A binder for this site on the Gp5/Type VI secretion system Vgr protein OB-fold domain-containing protein has to satisfy two kinds of chemistry at once. Leucines and a tyrosine offer a greasy surface to cover, while the charged side chains around them need partners of the opposite sign. None of the binders here has been made or tested, so all structures and binding outcomes are computed predictions.

The target sequence: MSGIKFTTGTVSAVDEKTVQVRVRLPELDNLRTAWLEVLQRNTQNNKDYWLPDIGEQVKLLLDPYGDDGVVLGAVYSQVDRPAIASRDKRRVDFADGTFVEYDRKTHAMAVGGTIQTLILTTQDTVHIQTKNATVKASQQLILDSPDTLTTGNLTVQKQLTYLGGMSGSGGSGAAATINGDIKASGDIQAGNVSLENHQHSNGHEGRPTGKPI

The starting design, a 74-residue helical minibinder: MDILEAVLFLIRHGAARQALRVAREAGLPEESMARVEELVRRYGKRKPRDEEDREGAERLYRKLLAQARARRAA

Predicted complex (target, then binder):
């Protein structure tokens, strides 16, 4: 009797919990195998999890009785073709249209397609360093931190609202340049001179003027 | 299809009685028959996992039996 058989079949059932499949064997009138393990790259500490779908053509090793064996994986065919044809790319495509790709020719890393949610969580630090960075959110961007530092220039093209006050200092010129009106519910002070309460000298008979009215 | 391979598969698939009948009808060599009979002793009480497997084993059994009879007639 020959030993282990290398053959091809079609996945007929999937058990997601045991990471096993059953395979129809054309040479045996599409009779189904027992539940077979699907080869994963790591299982003990690092864990890989990737199962074929029902209907996928797979390569497998079987004992001569079809009761024990291992599914090695799938191969592309004339019917099932990859989304790309380049040895410069490493890419995963999901059936929903989501993909992850690195292209060593263009030096481009991408996550995209029909992805709806991306979550990045770290216990300590996220570091982003590049020549140019763009964050575009069509509805809302929230920066939720006790401290936020912009080391360069900041341009706010629309309204700025601040609820805790503002402090500033001049560089090589005025600390603030305003093209428009200023409304204050309280006083404005220039040095020791109050806008609300100042007086002018040399009024009538050398006395100071009254306060503003 | 390879009759011996299919017979051995049927035994472990819960169709040992059918497999043994095919093996005898095909007139398998003495060495092959010894293997078949040993596996029937070991797995002969095994049942198909579900109704689809039982029906598939029965369908394969009928094809093998016809193949074995045609082989003997030649």
């Amino acid at each position: 009797m020959s030993g282990i058989k290398f053959t091809t079949g079609t996945v007929s059932a999937v058990d997601e919990k045991t990471v096993q499949v059953r395979v129809r064997l054309p040479e045996l009138d599409n009779l189904r195998t027992a539940w077979l393990e699907v080869l994963q790259r790591n299982t003990q500490n690092n864990k890989d999890y990737w199962l074929p779908d029902i209907g996928e053509q797979v390569k497998l090793l079987l004992d001569p009785y079809g009761d024990d064996g291992v599914v090695l994986g799938a191969v592309y065919s004339q019917v099932d073709r990859p989304a790309i044809a380049s040895r410069d790319k490493r890419r995963v495509d999901f059936a929903d249209g989501t993909f992850v790709e690195y292209d060593r020719k263009t030096h481009a890393m991408a996550v995209g397609g029909t992805i709806q949610t991306l979550i990045l969580t770290t216990q300590d630090t996220v570091h982003i360093q590049t020549k140019n960075a763009t964050v575009k959110a069509s509805q809302q961007l929230i920066l939720d931190s006790p401290d936020t530092l912009t080391t360069g220039n900041l341009t706010v093209q629309k309204q700025l609202t601040y609820l805790g006050g503002m402090s500033g200092s001049g560089g090589s010129g005025a600390a603030a340049t305003i093209n428009g009106d200023i409304k204050a519910s309280g006083d404005i002070q220039a040095g020791n001179v109050s806008l609300e309460n100042h007086q002018h000298s040399n009024g009538h008979e050398g006395r100071p003027t009254g306060k503003p009215i | 299809m390879d009759i011996l391979e299919a017979v051995l598969f049927l035994i472990r698939h819960g169709a040992a009685r059918q497999a043994l009948r095919v093996a005898r009808e095909a007139g398998l060599p003495e060495e092959s028959m010894a293997r078949v009979e040993e596996l029937v002793r070991r797995y002969g009480k095994r049942k198909p996992r579900d109704e689809e497997d039982r029906e598939g084993a029965e369908r394969l059994y009928r094809k093998l039996l016809a193949q074995a009879r045609a082989r003997r007639a030649a």

The binder's first helix sets F9 among the target's leucines, and L8 and R12 against target Y65. A loop and helix 4 supply acidic residues that meet the target's arginines. Each design below is built on the running best, initially this one.

The D53E variant of the binder is predicted to lose much of its affinity. In helix 4, D53 forms salt bridges with target R22 and R32. Glutamate keeps the charge but adds a carbon, and the variant has no reliable docked structure, suggesting that reach matters here.

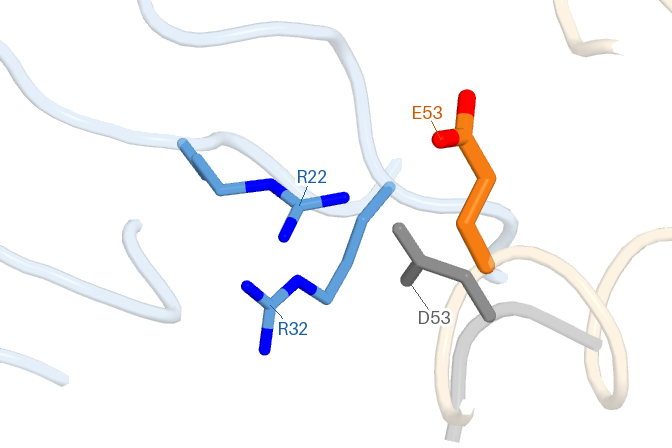
D53E, with the old side chain in gray, the new one in orange, and target R22 and R32 in blue. Only one of the repeated predictions is pictured each time, with dashes for its possible hydrogen bonds; only those that persist from model to model count as bonds in the text.

Next to the running best, the M1N variant is predicted to bind worse. The binder's first residue only grazes target E27, so its contacts do not explain the loss or the variant's uncertain placement.

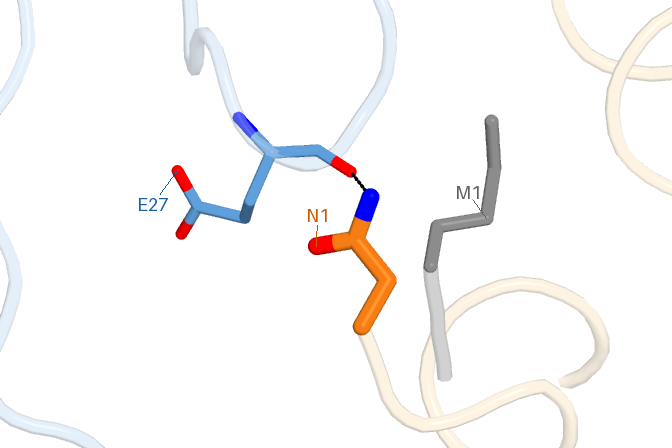
M1N beside target E27.

L8M/D50N/A57P in the binder is expected to lower affinity sharply. L8 rests on target Y65, loop residue D50 pairs with target R22 and R32, and A57 brushes target L31. Asparagine removes a charge and proline may distort helix 4, but no clear binding mode emerges, and the effects cannot be separated.

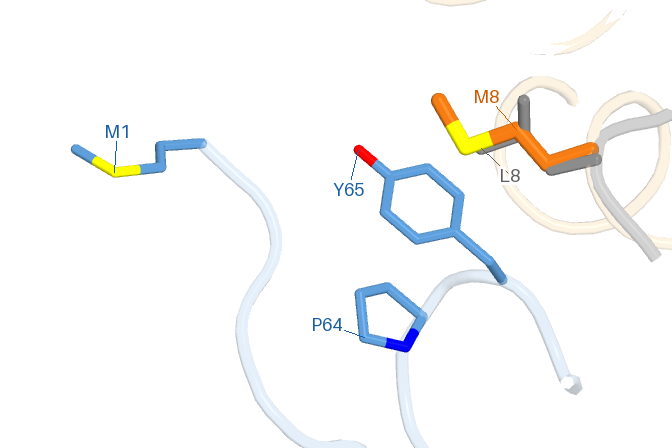
L8M with target M1, P64 and Y65.

The F9L/R59Q/L60P variant suffers a large loss of predicted affinity. It shrinks the side chain lying against target L25, L28, L31 and T33, removes the charge paired with target D29, and puts a proline where helix 4 meets target L28. Any of these could explain why it fails to dock convincingly.

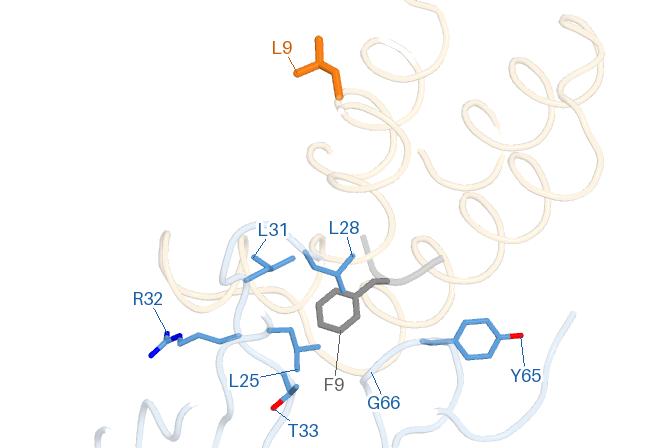
F9L laid onto the earlier design's pose, among target L25, L28, L31 and T33.

Compared with the running best, E52Q is modelled to bind worse. In helix 4, E52 bridges target R24 and R32. Glutamine is similar in size but neutral, so lost charge attraction is the likely cause, though the new geometry is uncertain.

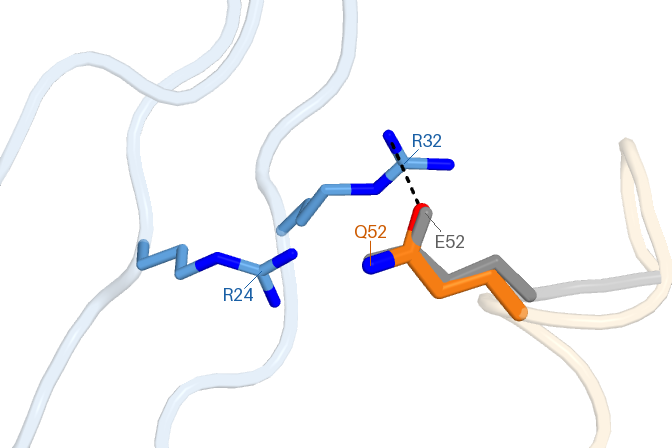
E52Q with target R24 and R32.

F9Y/R49K/E52K is expected to cut affinity heavily. Tyrosine brings a hydroxyl to the leucine patch, and lysine replaces the loop arginine that touches target A34 and pairs with D67. Reversing E52 beside target R24 and R32 plausibly causes repulsion, but without a dependable structure or separate edits, the blame stays shared.

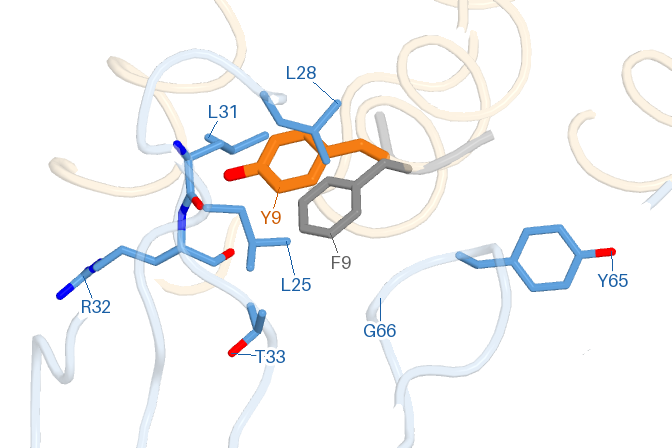
F9Y overlaid on the earlier pose, near target L25, L28, L31 and Y65.

The H13N/L39E/R59F variant loses predicted affinity. In the running best, H13 lies against target L31 and hydrogen-bonds to the backbone of R32, L39 in helix 3 covers target Y65, and R59 pairs with target D29. The edits put charge at a greasy contact and grease at a charged one, which may be why the complex is poorly defined.

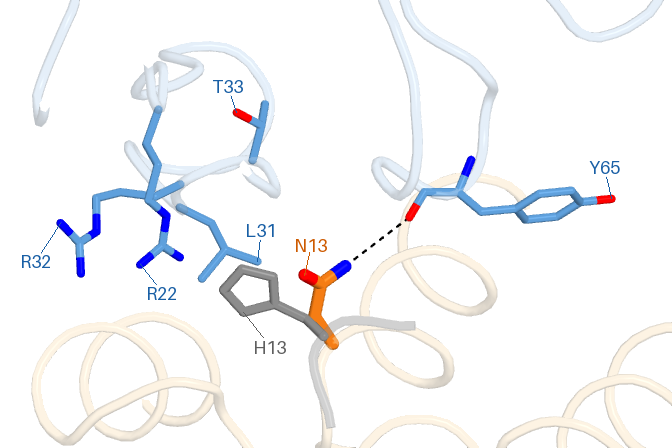
H13N with target L31, R32 and T33.

Against the running best, L39D/R49V/R59Y is predicted to bind more weakly. Again an acid replaces the leucine on target Y65, and the arginines paired with target D67 and D29 disappear. Each is a plausible cost, but the new contacts cannot be read with confidence.

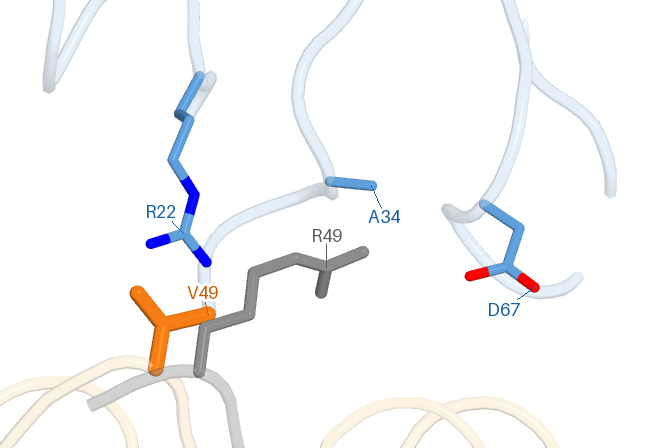
R49V with target R22, A34 and D67.

R35E in the binder is expected to lower affinity greatly. R35, in helix 3, leans on target M1, while the glutamate variant finds no settled position. That modest contact does not readily explain so large a drop.

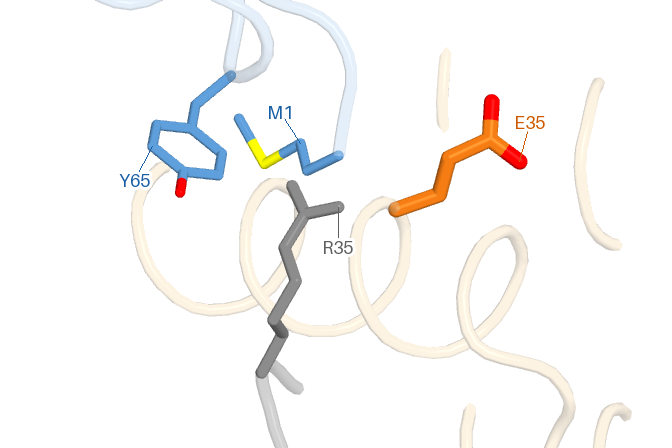
R35E placed on the earlier pose, with target M1 and Y65.

The F9T variant loses a great deal of computed affinity. Threonine is probably too small to span target L25, L28, L31 and T33 as the ring does, and its branched side chain is less suited to a helix. No trustworthy arrangement replaces those contacts.

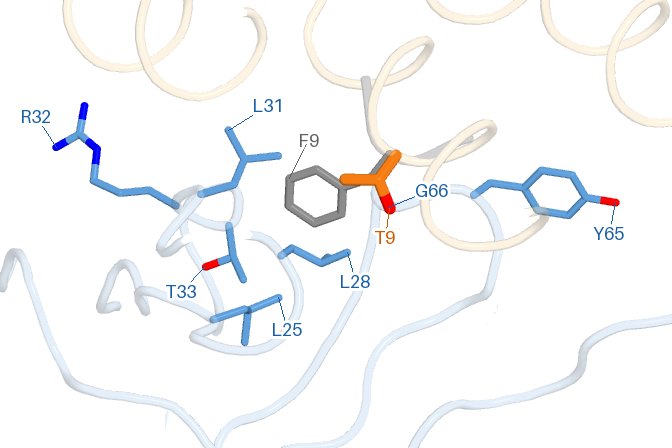
F9T among target L25, L28, L31 and T33.

Next to the running best, the D50E variant is predicted to bind better. Aspartate pairs with target R22 and R32, whereas glutamate keeps only R32. Elsewhere, binder L60 gains contact with target L31, while binder H13 loses its hold on L31 and the R32 backbone. The longer side chain may let the binder settle differently, though the contacts alone do not explain the gain. D50E is carried forward.

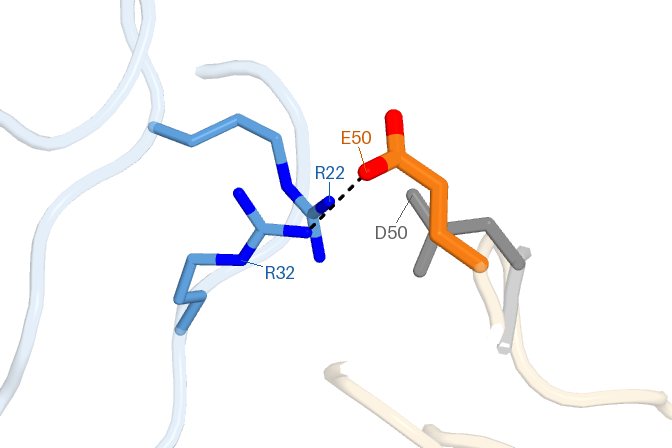
D50E with target R22 and R32.

L8V is expected to leave affinity about intact. Valine still meets target Y65 and also lies against target M1. Binder F9 picks up target R32 as binder L60 lets go of target L31, apparently an even trade. The running best keeps L8.

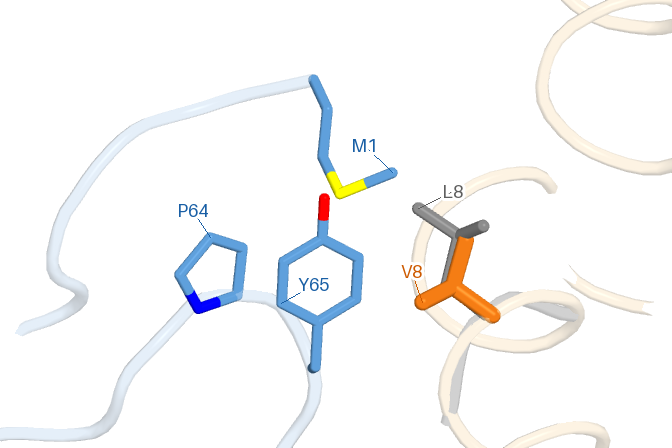
L8V with target M1, P64 and Y65.

The R46Y variant is predicted to lose substantial affinity. Loop residue R46 forms a salt bridge with target D67, which neutral tyrosine cannot reproduce. The variant has no reliable fit, suggesting that this pairing helps anchor the loop.

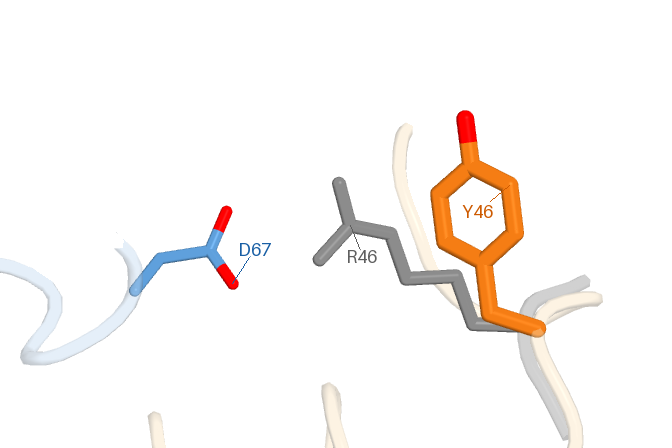
R46Y beside target D67.

Relative to the running best, R35A is modelled to bind far worse. R35 now only skims target M1 and Y65, yet trimming it leaves the binder's placement unresolved. As with R35E, the arginine seems to matter beyond its visible contacts, perhaps through its charge or by supporting the binder's fold.

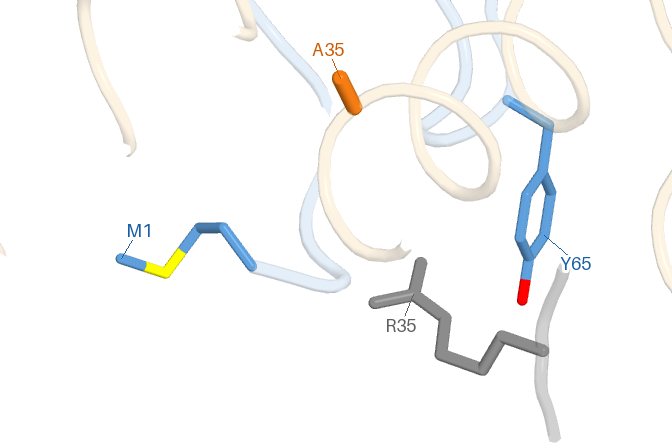
R35A superimposed on the earlier pose, with target M1 and Y65.

E5R in the binder is expected to raise affinity. In helix 1, E5 pairs with target K5 but sits close to the like-charged target E27. Arginine reverses the arrangement, resting against both and pairing with E27 despite the nearby positive K5. Binder H13 also gains a hydrogen bond to the backbone of target G66. E27 may simply be the better partner here, and E5R joins D50E in the running best.

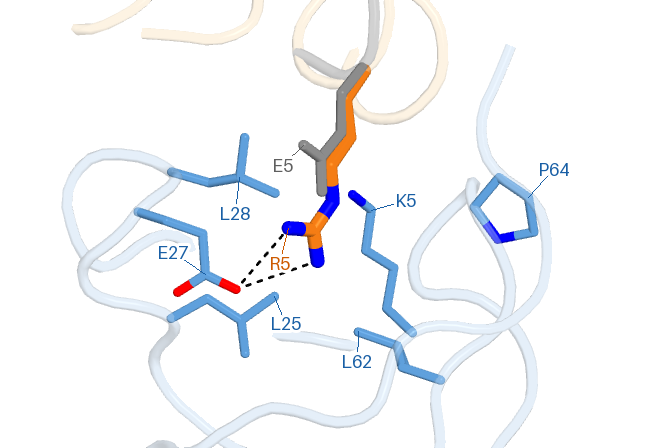
E5R with target K5, E27 and L28.

The L8Y/F9W/R12M variant gains predicted affinity. Y8 keeps target M1 and Y65 and adds P64. W9 retains the contacts F9 now makes with target L25, L28, L31, Y65 and G66, extends to R32, T33 and L62, and hydrogen-bonds to the backbone of P64. M12 stays on target Y65 but gives up a salt bridge with D67.

Nearby, binder H13 trades backbone hydrogen bonds at target Y65 and G66 for one at R32, and binder R5 stops pressing against target E27 while keeping the salt bridge. Larger rings plausibly fill the patch better, with tryptophan's NH adding a polar anchor, but no edit is tried alone. All three are carried forward.

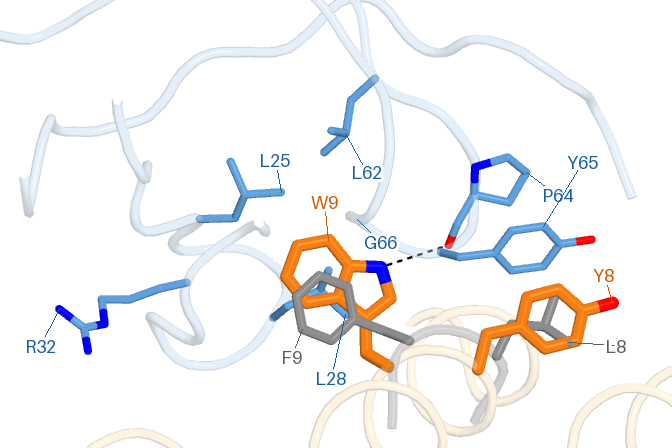
F9W and L8Y with target L25, L28, L62, P64 and Y65.

Next to the running best, the E52G variant is predicted to bind far worse. The salt bridges to target R24 and R32 vanish, leaving only a glancing contact with R32. Together with E52Q, this points to a need for negative charge, and glycine may also loosen helix 4.

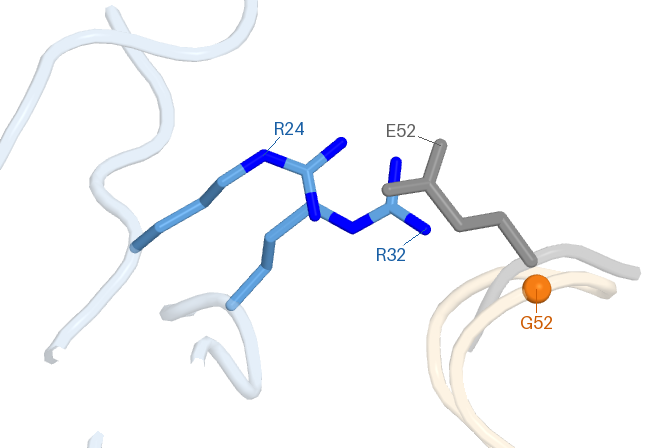
E52G with target R24 and R32.

The best design overall is E5R/L8Y/F9W/R12M/D50E, with a confidently modelled interface and far better predicted binding than the start.

Its sequence: MDILRAVYWLIMHGAARQALRVAREAGLPEESMARVEELVRRYGKRKPREEEDREGAERLYRKLLAQARARRAA

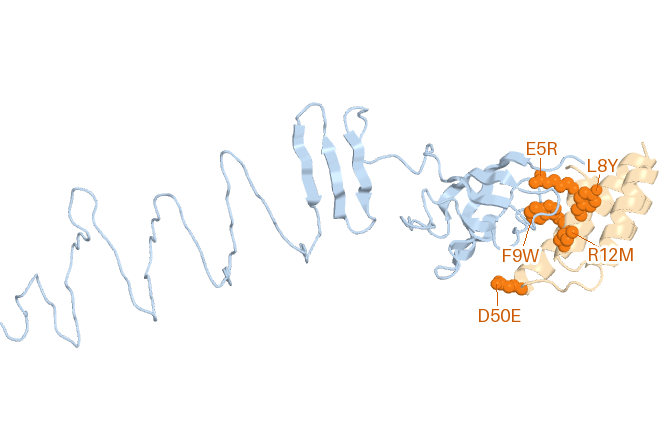
The whole final complex, with the target in pale blue, the binder in pale orange, and side chains that differ from the start as orange spheres.

For this target, the predictions favor an aromatic center with carefully placed charges around it. On helix 1, they favor tryptophan at binder position 9 over the target's leucines, in combination with tyrosine at 8 and methionine at 12 around target Y65, and arginine at 5 facing target E27. The target's R22, R24 and R32 call for acids of particular lengths: glutamate at binder positions 50 and 52, and aspartate at 53. Binder R46 is worth keeping opposite target D67, as is R35, which ends up hydrogen-bonded to target Y65. The predictions argue against a small side chain at 9, removing the charge at 52, lengthening 53, or replacing those arginines. More tentatively, since the evidence comes only from combined edits, they also disfavor acids at 39 and prolines in helix 4.